Interviewer: The target is profilin from a Thorarchaeota archaeon: MESAIDNAWKALYFNNSKFQAFAVSAGSKIIWQTSNWNLVNGIEEIDHSMRSGADISLDGTEYGTVIREKHRYAGTAPDGKGHLLMAQIVGDTWVIAWVEESAIPALALVDLEMAAIGLKGAV

The starting design is a nanobody: DVQLVESGGGLVQPGGSLRLSCAASESISSIYAMAWYRQGPGEQRELVAVIFIDDSSVYADSVKGRFTISRDNAKNMVYLLMSNLRPEDTAVYYCNRKDGDPWGQGTQVTVSS

A model of the two together, with the target as the first chain:
Amino acid sequence: MESAIDNAWKALYFNNSKFQAFAVSAGSKIIWQTSNWNLVNGIEEIDHSMRSGADISLDGTEYGTVIREKHRYAGTAPDGKGHLLMAQIVGDTWVIAWVEESAIPALALVDLEMAAIGLKGAV
Amino acid sequence: DVQLVESGGGLVQPGGSLRLSCAASESISSIYAMAWYRQGPGEQRELVAVIFIDDSSVYADSVKGRFTISRDNAKNMVYLLMSNLRPEDTAVYYCNRKDGDPWGQGTQVTVSS
């Protein structure tokens, strides 16, 4: 499971270097995250916001919703602080990623969704 | 500011091998990913291989099984071992951090049939 997630992350990063951080969540729990990103303290609020429809706040940054659908999310931070992306793997299991401000959120989200599809048998 | 100097290129026959070297002016042990890129005549620069801080690596489909990226943190070196070379591997090869700028001069690899 963790090696499959690590492989998916590295393939995603290889194909689109605007991705800077990656995590996998199950409900309000982080089951894997890149070493440069600690979501453990923020994941409960992310999970709550996804269920409630509220804009996501993470580490003092509020992400304005650009795309919110049952299976995917994109939010953009002010002041060039990049984009937060989420794509469902299965059930309450999600990939979560951060991309730099120069990324186009809708296009980067497609790449993240492909990574989520690749993980469906592994989580 | 990390400076990167590529070397080890040359003229080689198809099926041959070369080992490229990338010397860094500063420590690379904390850099999340180091990479080799290449640019063929009239082409855009493309990513060839990445080595991550945990020493795992990822390759472009066109070079899988033929190229190996490695590094030596003690020497501040990154390597690209190229085997079973093909004419389409002809390019200038560049080493960089995966998101890094500026680019070095690169090293020319020419595979002539």

How does it sit?

Designer: Mainly against a target helix bearing D6, W9, K10, Y13 and F14. Numbering runs sequentially along each chain, rather than by an antibody scheme. The binder's CDR1 covers W9 and Y13, while CDR2 meets K10, Y13 and F14. Framework L47 also rests on F14, and CDR3 reaches Y13. Every structure and outcome here is computed, not measured.

Interviewer: In the binder's CDR3, K98 lies against target Y13 and hydrogen-bonds to its backbone. Does K98->G improve or worsen binding?

Designer: It worsens it, in the prediction, and the mutant has no reliable pose. Glycine has no side chain to supply either contact, which may explain the drop here. The starting design remains the running best.

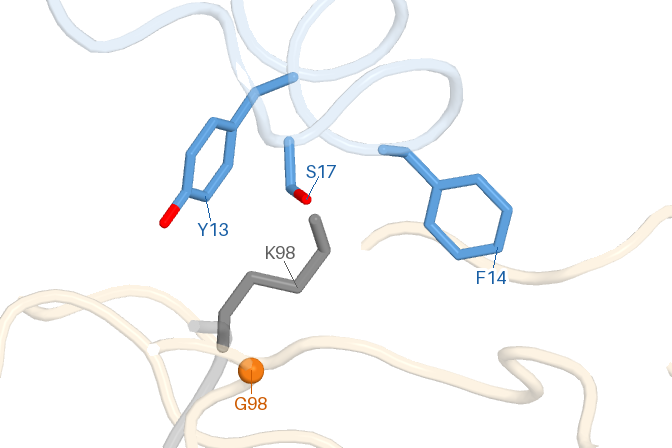
K98->G overlaid on the earlier pose near target Y13, F14 and S17, with old side chains gray, new ones orange and target residues blue. Dashes in these pictures mark polar contacts in a single prediction; the text follows the consensus of the predictions, so the two can differ.

Interviewer: Binder A33 touches Y13, D54 forms a salt bridge with K10 near the like-charged D6, and D99 grazes Q20. Does combining A33->Y, D54->R and D99->L do anything to binding?

Designer: Yes, predicted binding weakens sharply, leaving no dependable pose. Arginine would put a positive charge beside K10, and tyrosine might crowd Y13, but their effects can't be separated.

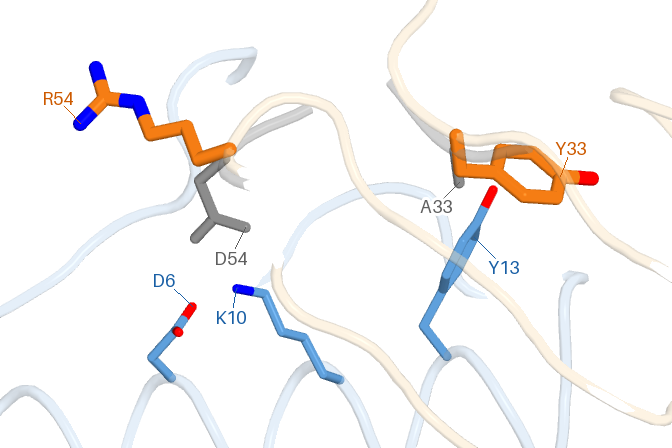
A33->Y and D54->R overlaid on the earlier pose, with target D6, K10 and Y13.

Interviewer: Binder Y32 packs against W9 and hydrogen-bonds to it, and V58 touches F14. Characterise the effect of Y32->S and V58->L, together with D99->E near Q20.

Designer: Very unfavourable: modelled binding suffers and the pose is uncertain. Serine gives up the ring against W9, a plausible cost, though the other mutations may contribute.

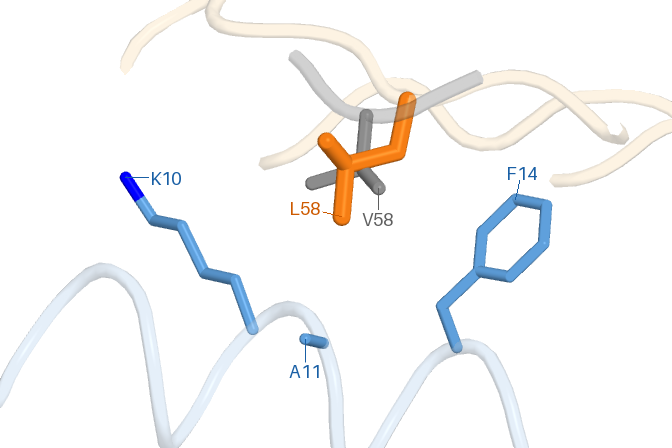
V58->L beside target K10, A11 and F14.

Interviewer: In the binder's CDR2, F52 lies against K10 and Y13, while Y59 only brushes F14. Summarise the consequence of F52->L with Y59->T.

Designer: Greatly reduced predicted binding, with no clear placement. Leucine is hydrophobic but may not replace a flat ring against the lysine's carbon chain and the tyrosine. Y59->T could matter too.

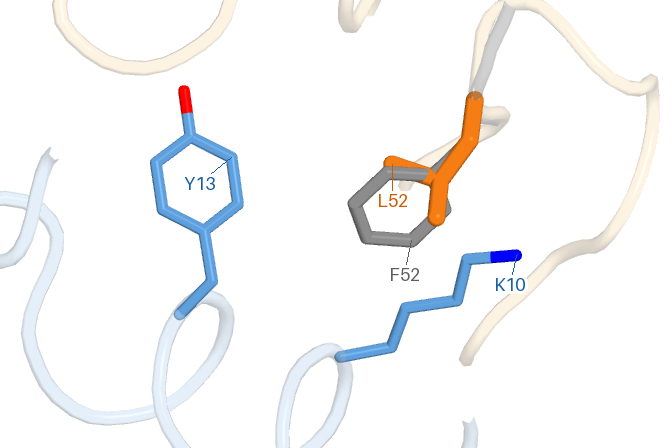
F52->L overlaid on the earlier pose, with target K10 and Y13.

Interviewer: Is the binder improved by pairing Y32->S and F52->L, at the positions covering W9, K10 and Y13?

Designer: It appears not; computed binding gets much worse and no convincing pose emerges. Removing two rings probably leaves too little surface against the helix.

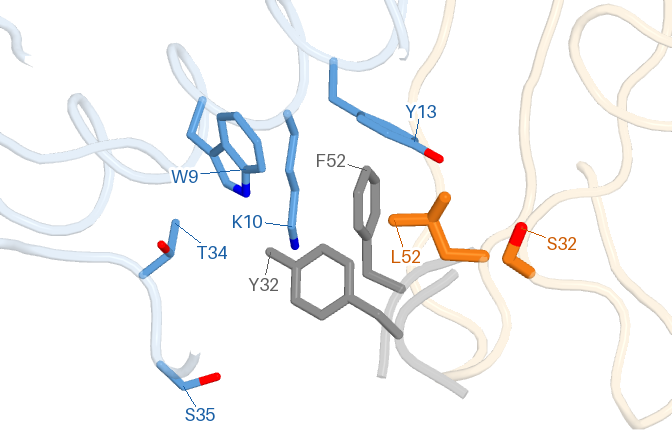
F52->L and Y32->S with target W9, K10, Y13, T34 and S35.

Interviewer: Back to binder K98 and its contacts with Y13. Is K98->I something I'd regret ordering?

Designer: Probably; predicted binding falls steeply, without a trustworthy pose. Isoleucine's side chain can't hydrogen-bond, and its branching may fit poorly here. The starting design is still the running best.

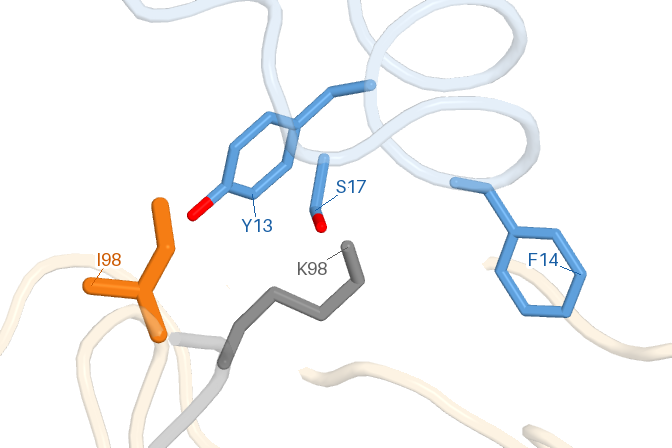
K98->I overlaid on the earlier pose, with target Y13, F14 and S17.

Interviewer: Binder Y32 meets W9, while A33 and K98 meet Y13. Can you tell me whether Y32->F, A33->V and K98->G together improve or worsen binding?

Designer: They improve predicted binding, giving a new running best. F32 lacks the hydrogen bond but packs against W9 and now the target's loop residues T34 and N36. V33 touches Y13, as V50 now does, and G98 just skims Y13, S17 and Q20. Since K98->G alone hurt, its effect evidently depends on its company. Better hydrophobic packing may compensate, but neither CDR1 mutation is isolated.

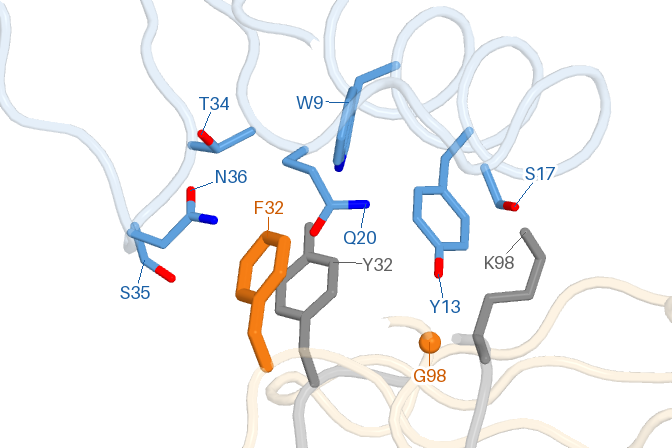
Y32->F and K98->G with target W9, Y13, S17, Q20, T34 and N36.

Interviewer: S29, in the binder's CDR1, makes no steady target contact. Does S29->A do anything at all?

Designer: Not really, it's predicted to be about neutral. Alanine makes no steady contact either, which probably explains that. The running best keeps its serine.

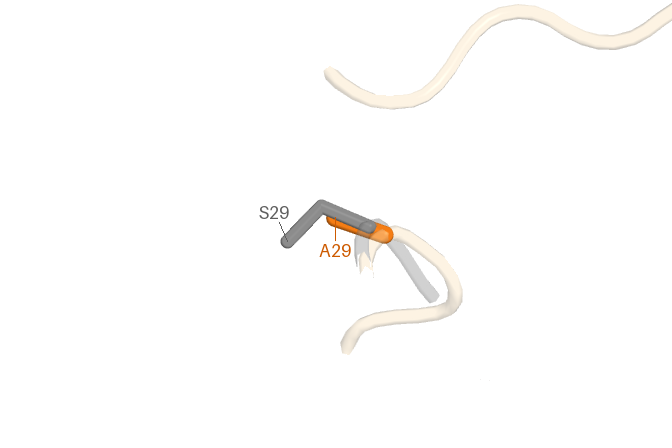
S29->A, with no target residue close enough to draw.

Interviewer: Binder F32 sits against W9, T34 and N36, while Y59 and G98 touch the target only lightly. Characterise F32->W with Y59->V and G98->N.

Designer: Strongly unfavourable in the model. W32 reaches W9, Y13, Q20 and N36 but loses T34. V59 still brushes F14, and N98 grazes Y13 and Q20. These contacts don't explain so large a drop, though they show that touching more residues needn't help.

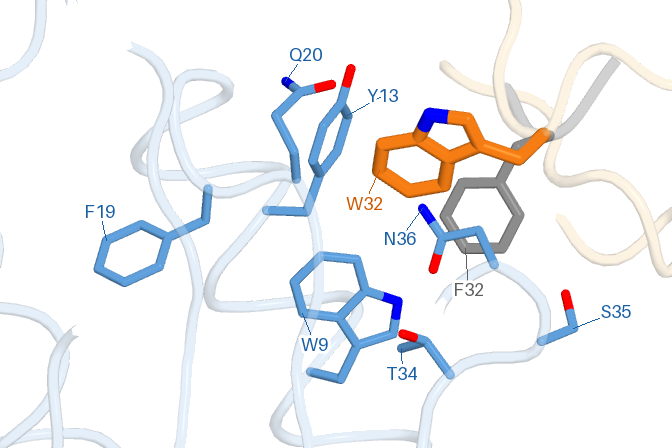
F32->W with target W9, Y13, Q20, T34 and N36.

Interviewer: Binder V50 touches Y13 and F14. Summarise the consequence of V50->M with F32->N, beside W9, and Y59->I, near F14.

Designer: Much reduced predicted binding, and an unresolved pose. Asparagine removes the ring against W9 and methionine may crowd its neighbours, but no single mutation can be blamed.

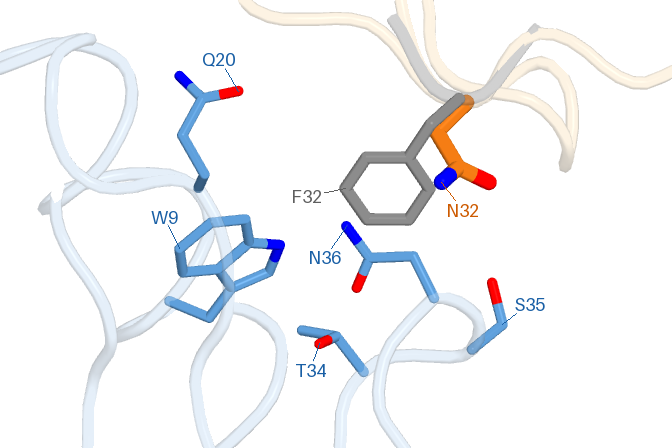
F32->N overlaid on the earlier pose, with target W9, Q20, T34 and N36.

Interviewer: Binder D54 pairs with K10 but also lies near D6. Is the binder improved by D54->T?

Designer: It appears not; modelled binding is far worse, with no reliable pose. A neutral residue removes both repulsion from D6 and attraction to K10, so I infer that the salt bridge matters more.

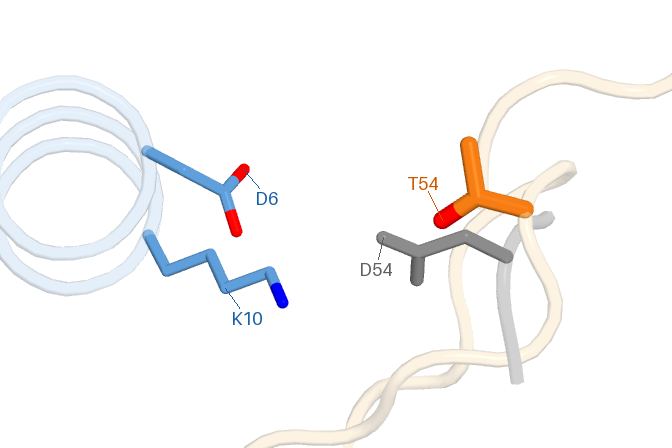
D54->T beside target D6 and K10.

Interviewer: Neither S57 in the binder's CDR2 nor D101 in its CDR3 touches the target steadily. Would I regret ordering S57->A with D101->G?

Designer: No, predicted binding improves, and this becomes the running best. Neither new residue makes steady contact, but G98's backbone gains a hydrogen bond to Q20, while V50 loses its packing with Y13. The effect looks indirect, perhaps through loop shape, and could come from either mutation.

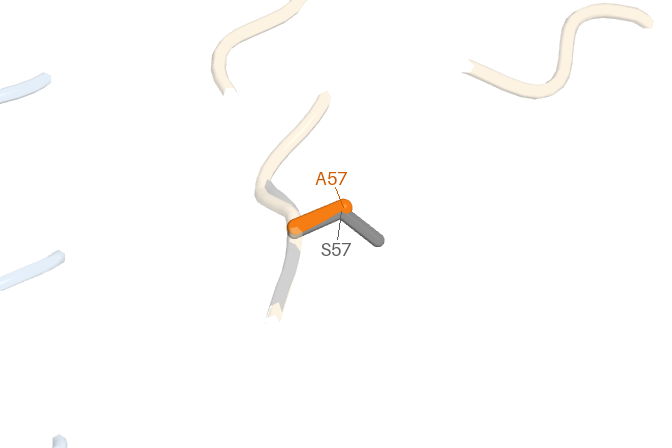
S57->A, with no target residue close enough to draw.

Interviewer: Binder F52 still lies against K10 and Y13. Does F52->Q improve or worsen binding?

Designer: It worsens it greatly in the prediction, and the pose becomes uncertain. This single mutation suggests that a flexible, polar side chain can't stand in for the flat, nonpolar ring.

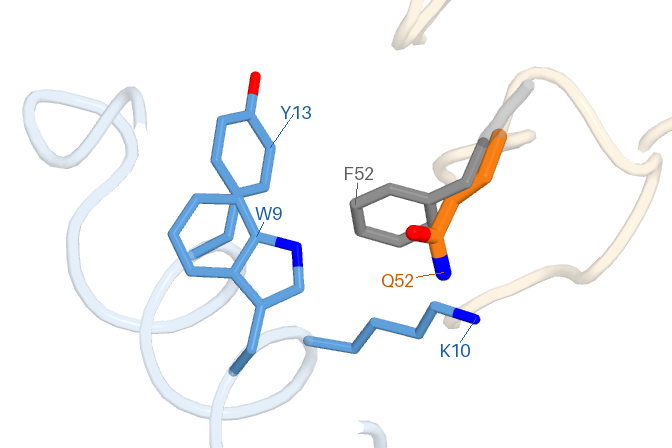
F52->Q overlaid on the earlier pose, with target W9, K10 and Y13.

Interviewer: Binder S56 hydrogen-bonds to K10, which F52 and D54 also contact. Does combining F52->Y, D54->N and S56->D do anything to binding?

Designer: Yes, it's predicted to weaken it severely, with no settled pose. Moving the negative charge from 54 to 56 may not recreate the salt bridge, and tyrosine's added hydroxyl may also interfere.

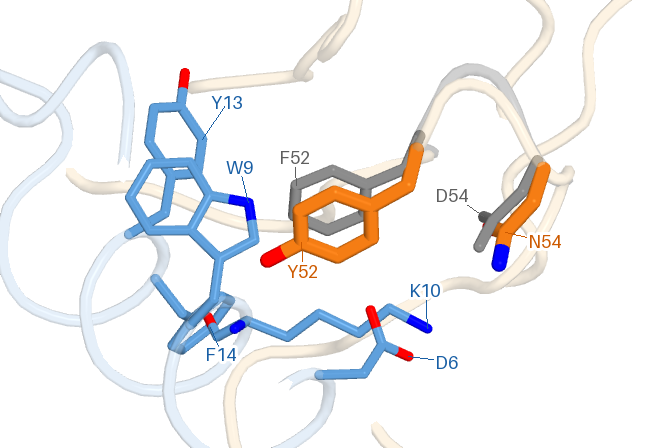
F52->Y and D54->N with target D6, W9, K10, Y13 and F14.

Interviewer: Characterise D54->H, at the binder position that pairs with K10 near D6.

Designer: Very unfavourable: computed binding suffers and no dependable pose remains. Histidine, like threonine, lacks the negative charge, which again points to the salt bridge.

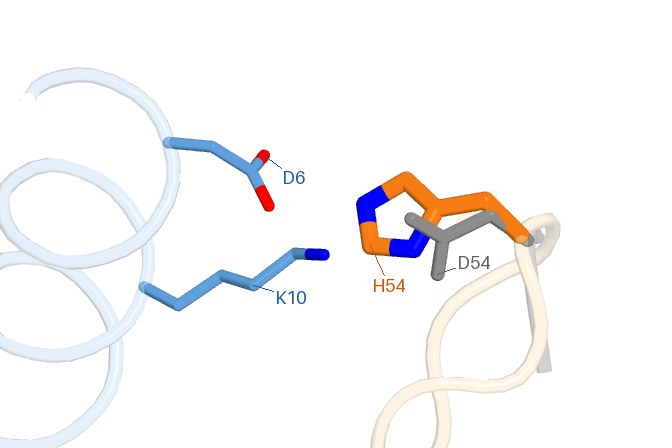
D54->H overlaid on the earlier pose, with target D6 and K10.

Interviewer: Binder S56 has that hydrogen bond to K10. Summarise the consequence of S56->G by itself.

Designer: Enhanced predicted binding, so it joins the running best. G56 hardly touches K10, but F52 gains packing with W9, and V58 with K10. Glycine may let CDR2 settle closer to the helix, outweighing the lost bond.

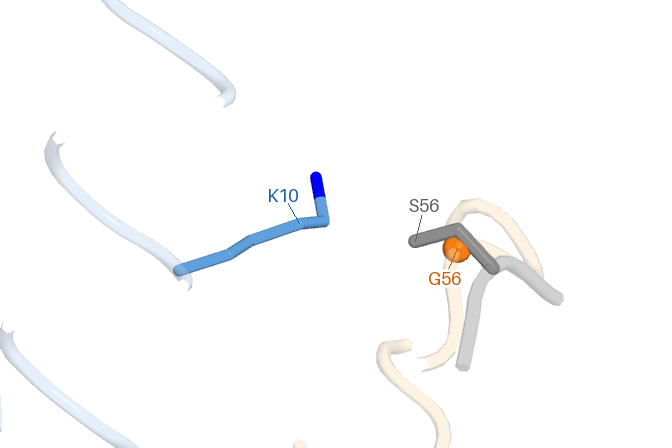
S56->G beside target K10.

Interviewer: Binder F52 now covers W9, K10 and Y13, and G98's backbone hydrogen-bonds to Y13 and Q20. Is the binder improved by F52->Y with G98->L?

Designer: It appears not; predicted binding is much worse and the placement is unclear. Both add bulk where the fit may already be close, and either could be responsible.

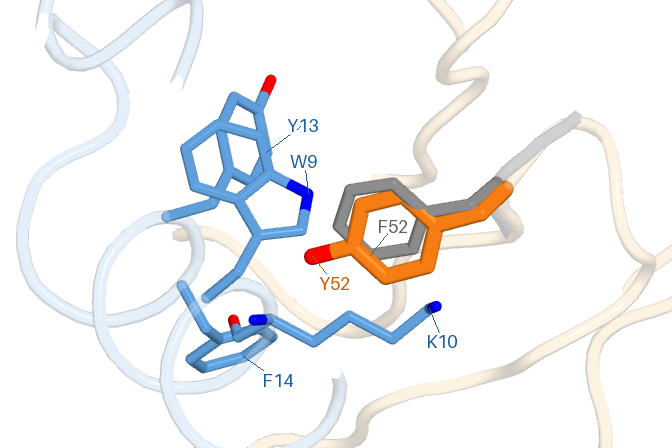
F52->Y overlaid on the earlier pose, with target W9, K10, Y13 and F14.

Interviewer: Would I regret G98->R, at the binder position whose backbone bonds to Y13 and Q20?

Designer: Probably; modelled binding drops sharply. Arginine packs against Y13 and S17 and hydrogen-bonds to F14's backbone, but glycine's two bonds disappear. The binder also loses the packing of F32 with T34, F52 with W9, and framework A60 with F14. A long side chain seems to displace this fit, although lysine suited the starting design.

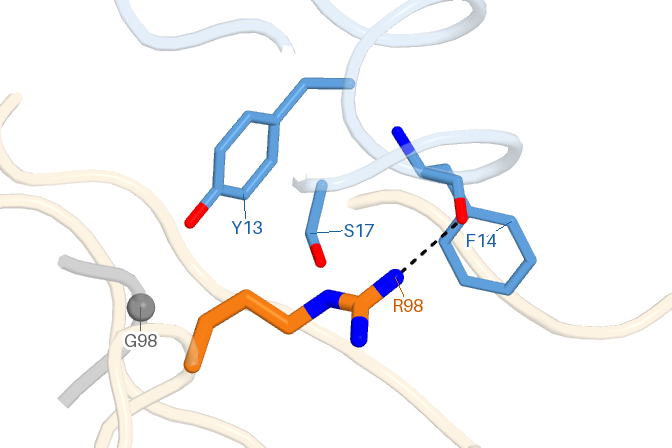
G98->R with target Y13, F14 and S17.

Interviewer: Binder Y59 brushes F14, and G98 has those two backbone bonds. Does Y59->H with G98->P improve or worsen binding?

Designer: It worsens it, by prediction. H59 still brushes F14, while P98 packs against Y13 without either bond. Proline has no backbone NH and restricts the loop, a likely cause, though Y59->H may contribute.

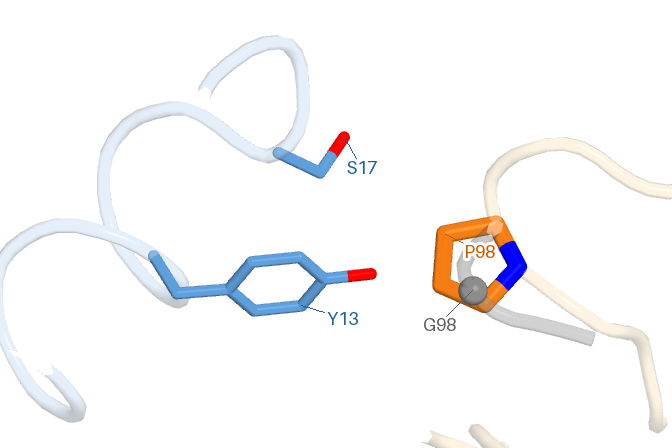
G98->P with target Y13 and S17.

Interviewer: Which design comes out best overall?

Designer: The one carrying Y32->F, A33->V, S56->G, S57->A, K98->G and D101->G. Its modelled interface is confident, and it is predicted to bind far better than the start.

Its sequence is: DVQLVESGGGLVQPGGSLRLSCAASESISSIFVMAWYRQGPGEQRELVAVIFIDDGAVYADSVKGRFTISRDNAKNMVYLLMSNLRPEDTAVYYCNRGDGGPWGQGTQVTVSS

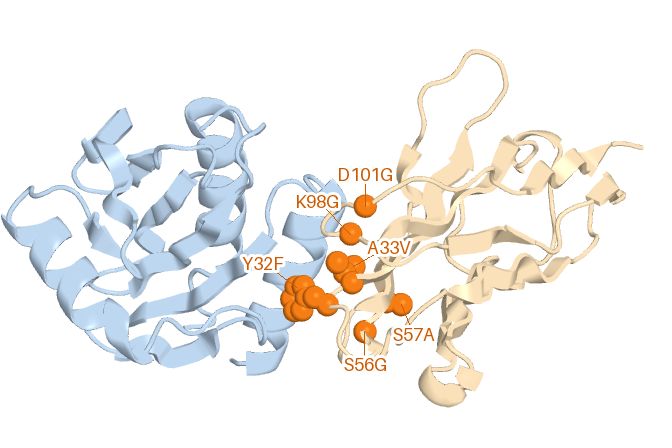
The whole final complex, with the target pale blue, the binder pale orange and side chains that differ from the start as orange spheres.

Interviewer: So what does this target want from a binder?

Designer: The predictions favour close hydrophobic cover for its W9, Y13 and F14. On the binder, that means phenylalanine at 32 against W9, T34 and N36, and at 52 against W9, K10 and Y13. Compact nonpolar residues complete the surface: V33 and V50 at Y13, with L47, V50, V58 and A60 around F14. They also favour aspartate at 54 for K10, despite nearby D6. Glycine suits 56, apparently allowing closer packing, and suits 98 in this final setting, where its backbone bonds to Y13 and Q20.

Avoid losing the charge at 54, making 52 polar, or restoring bulk at 98. Every mutant replacing phenylalanine at 32 or tyrosine at 59 also fares worse in the predictions, though always alongside other mutations.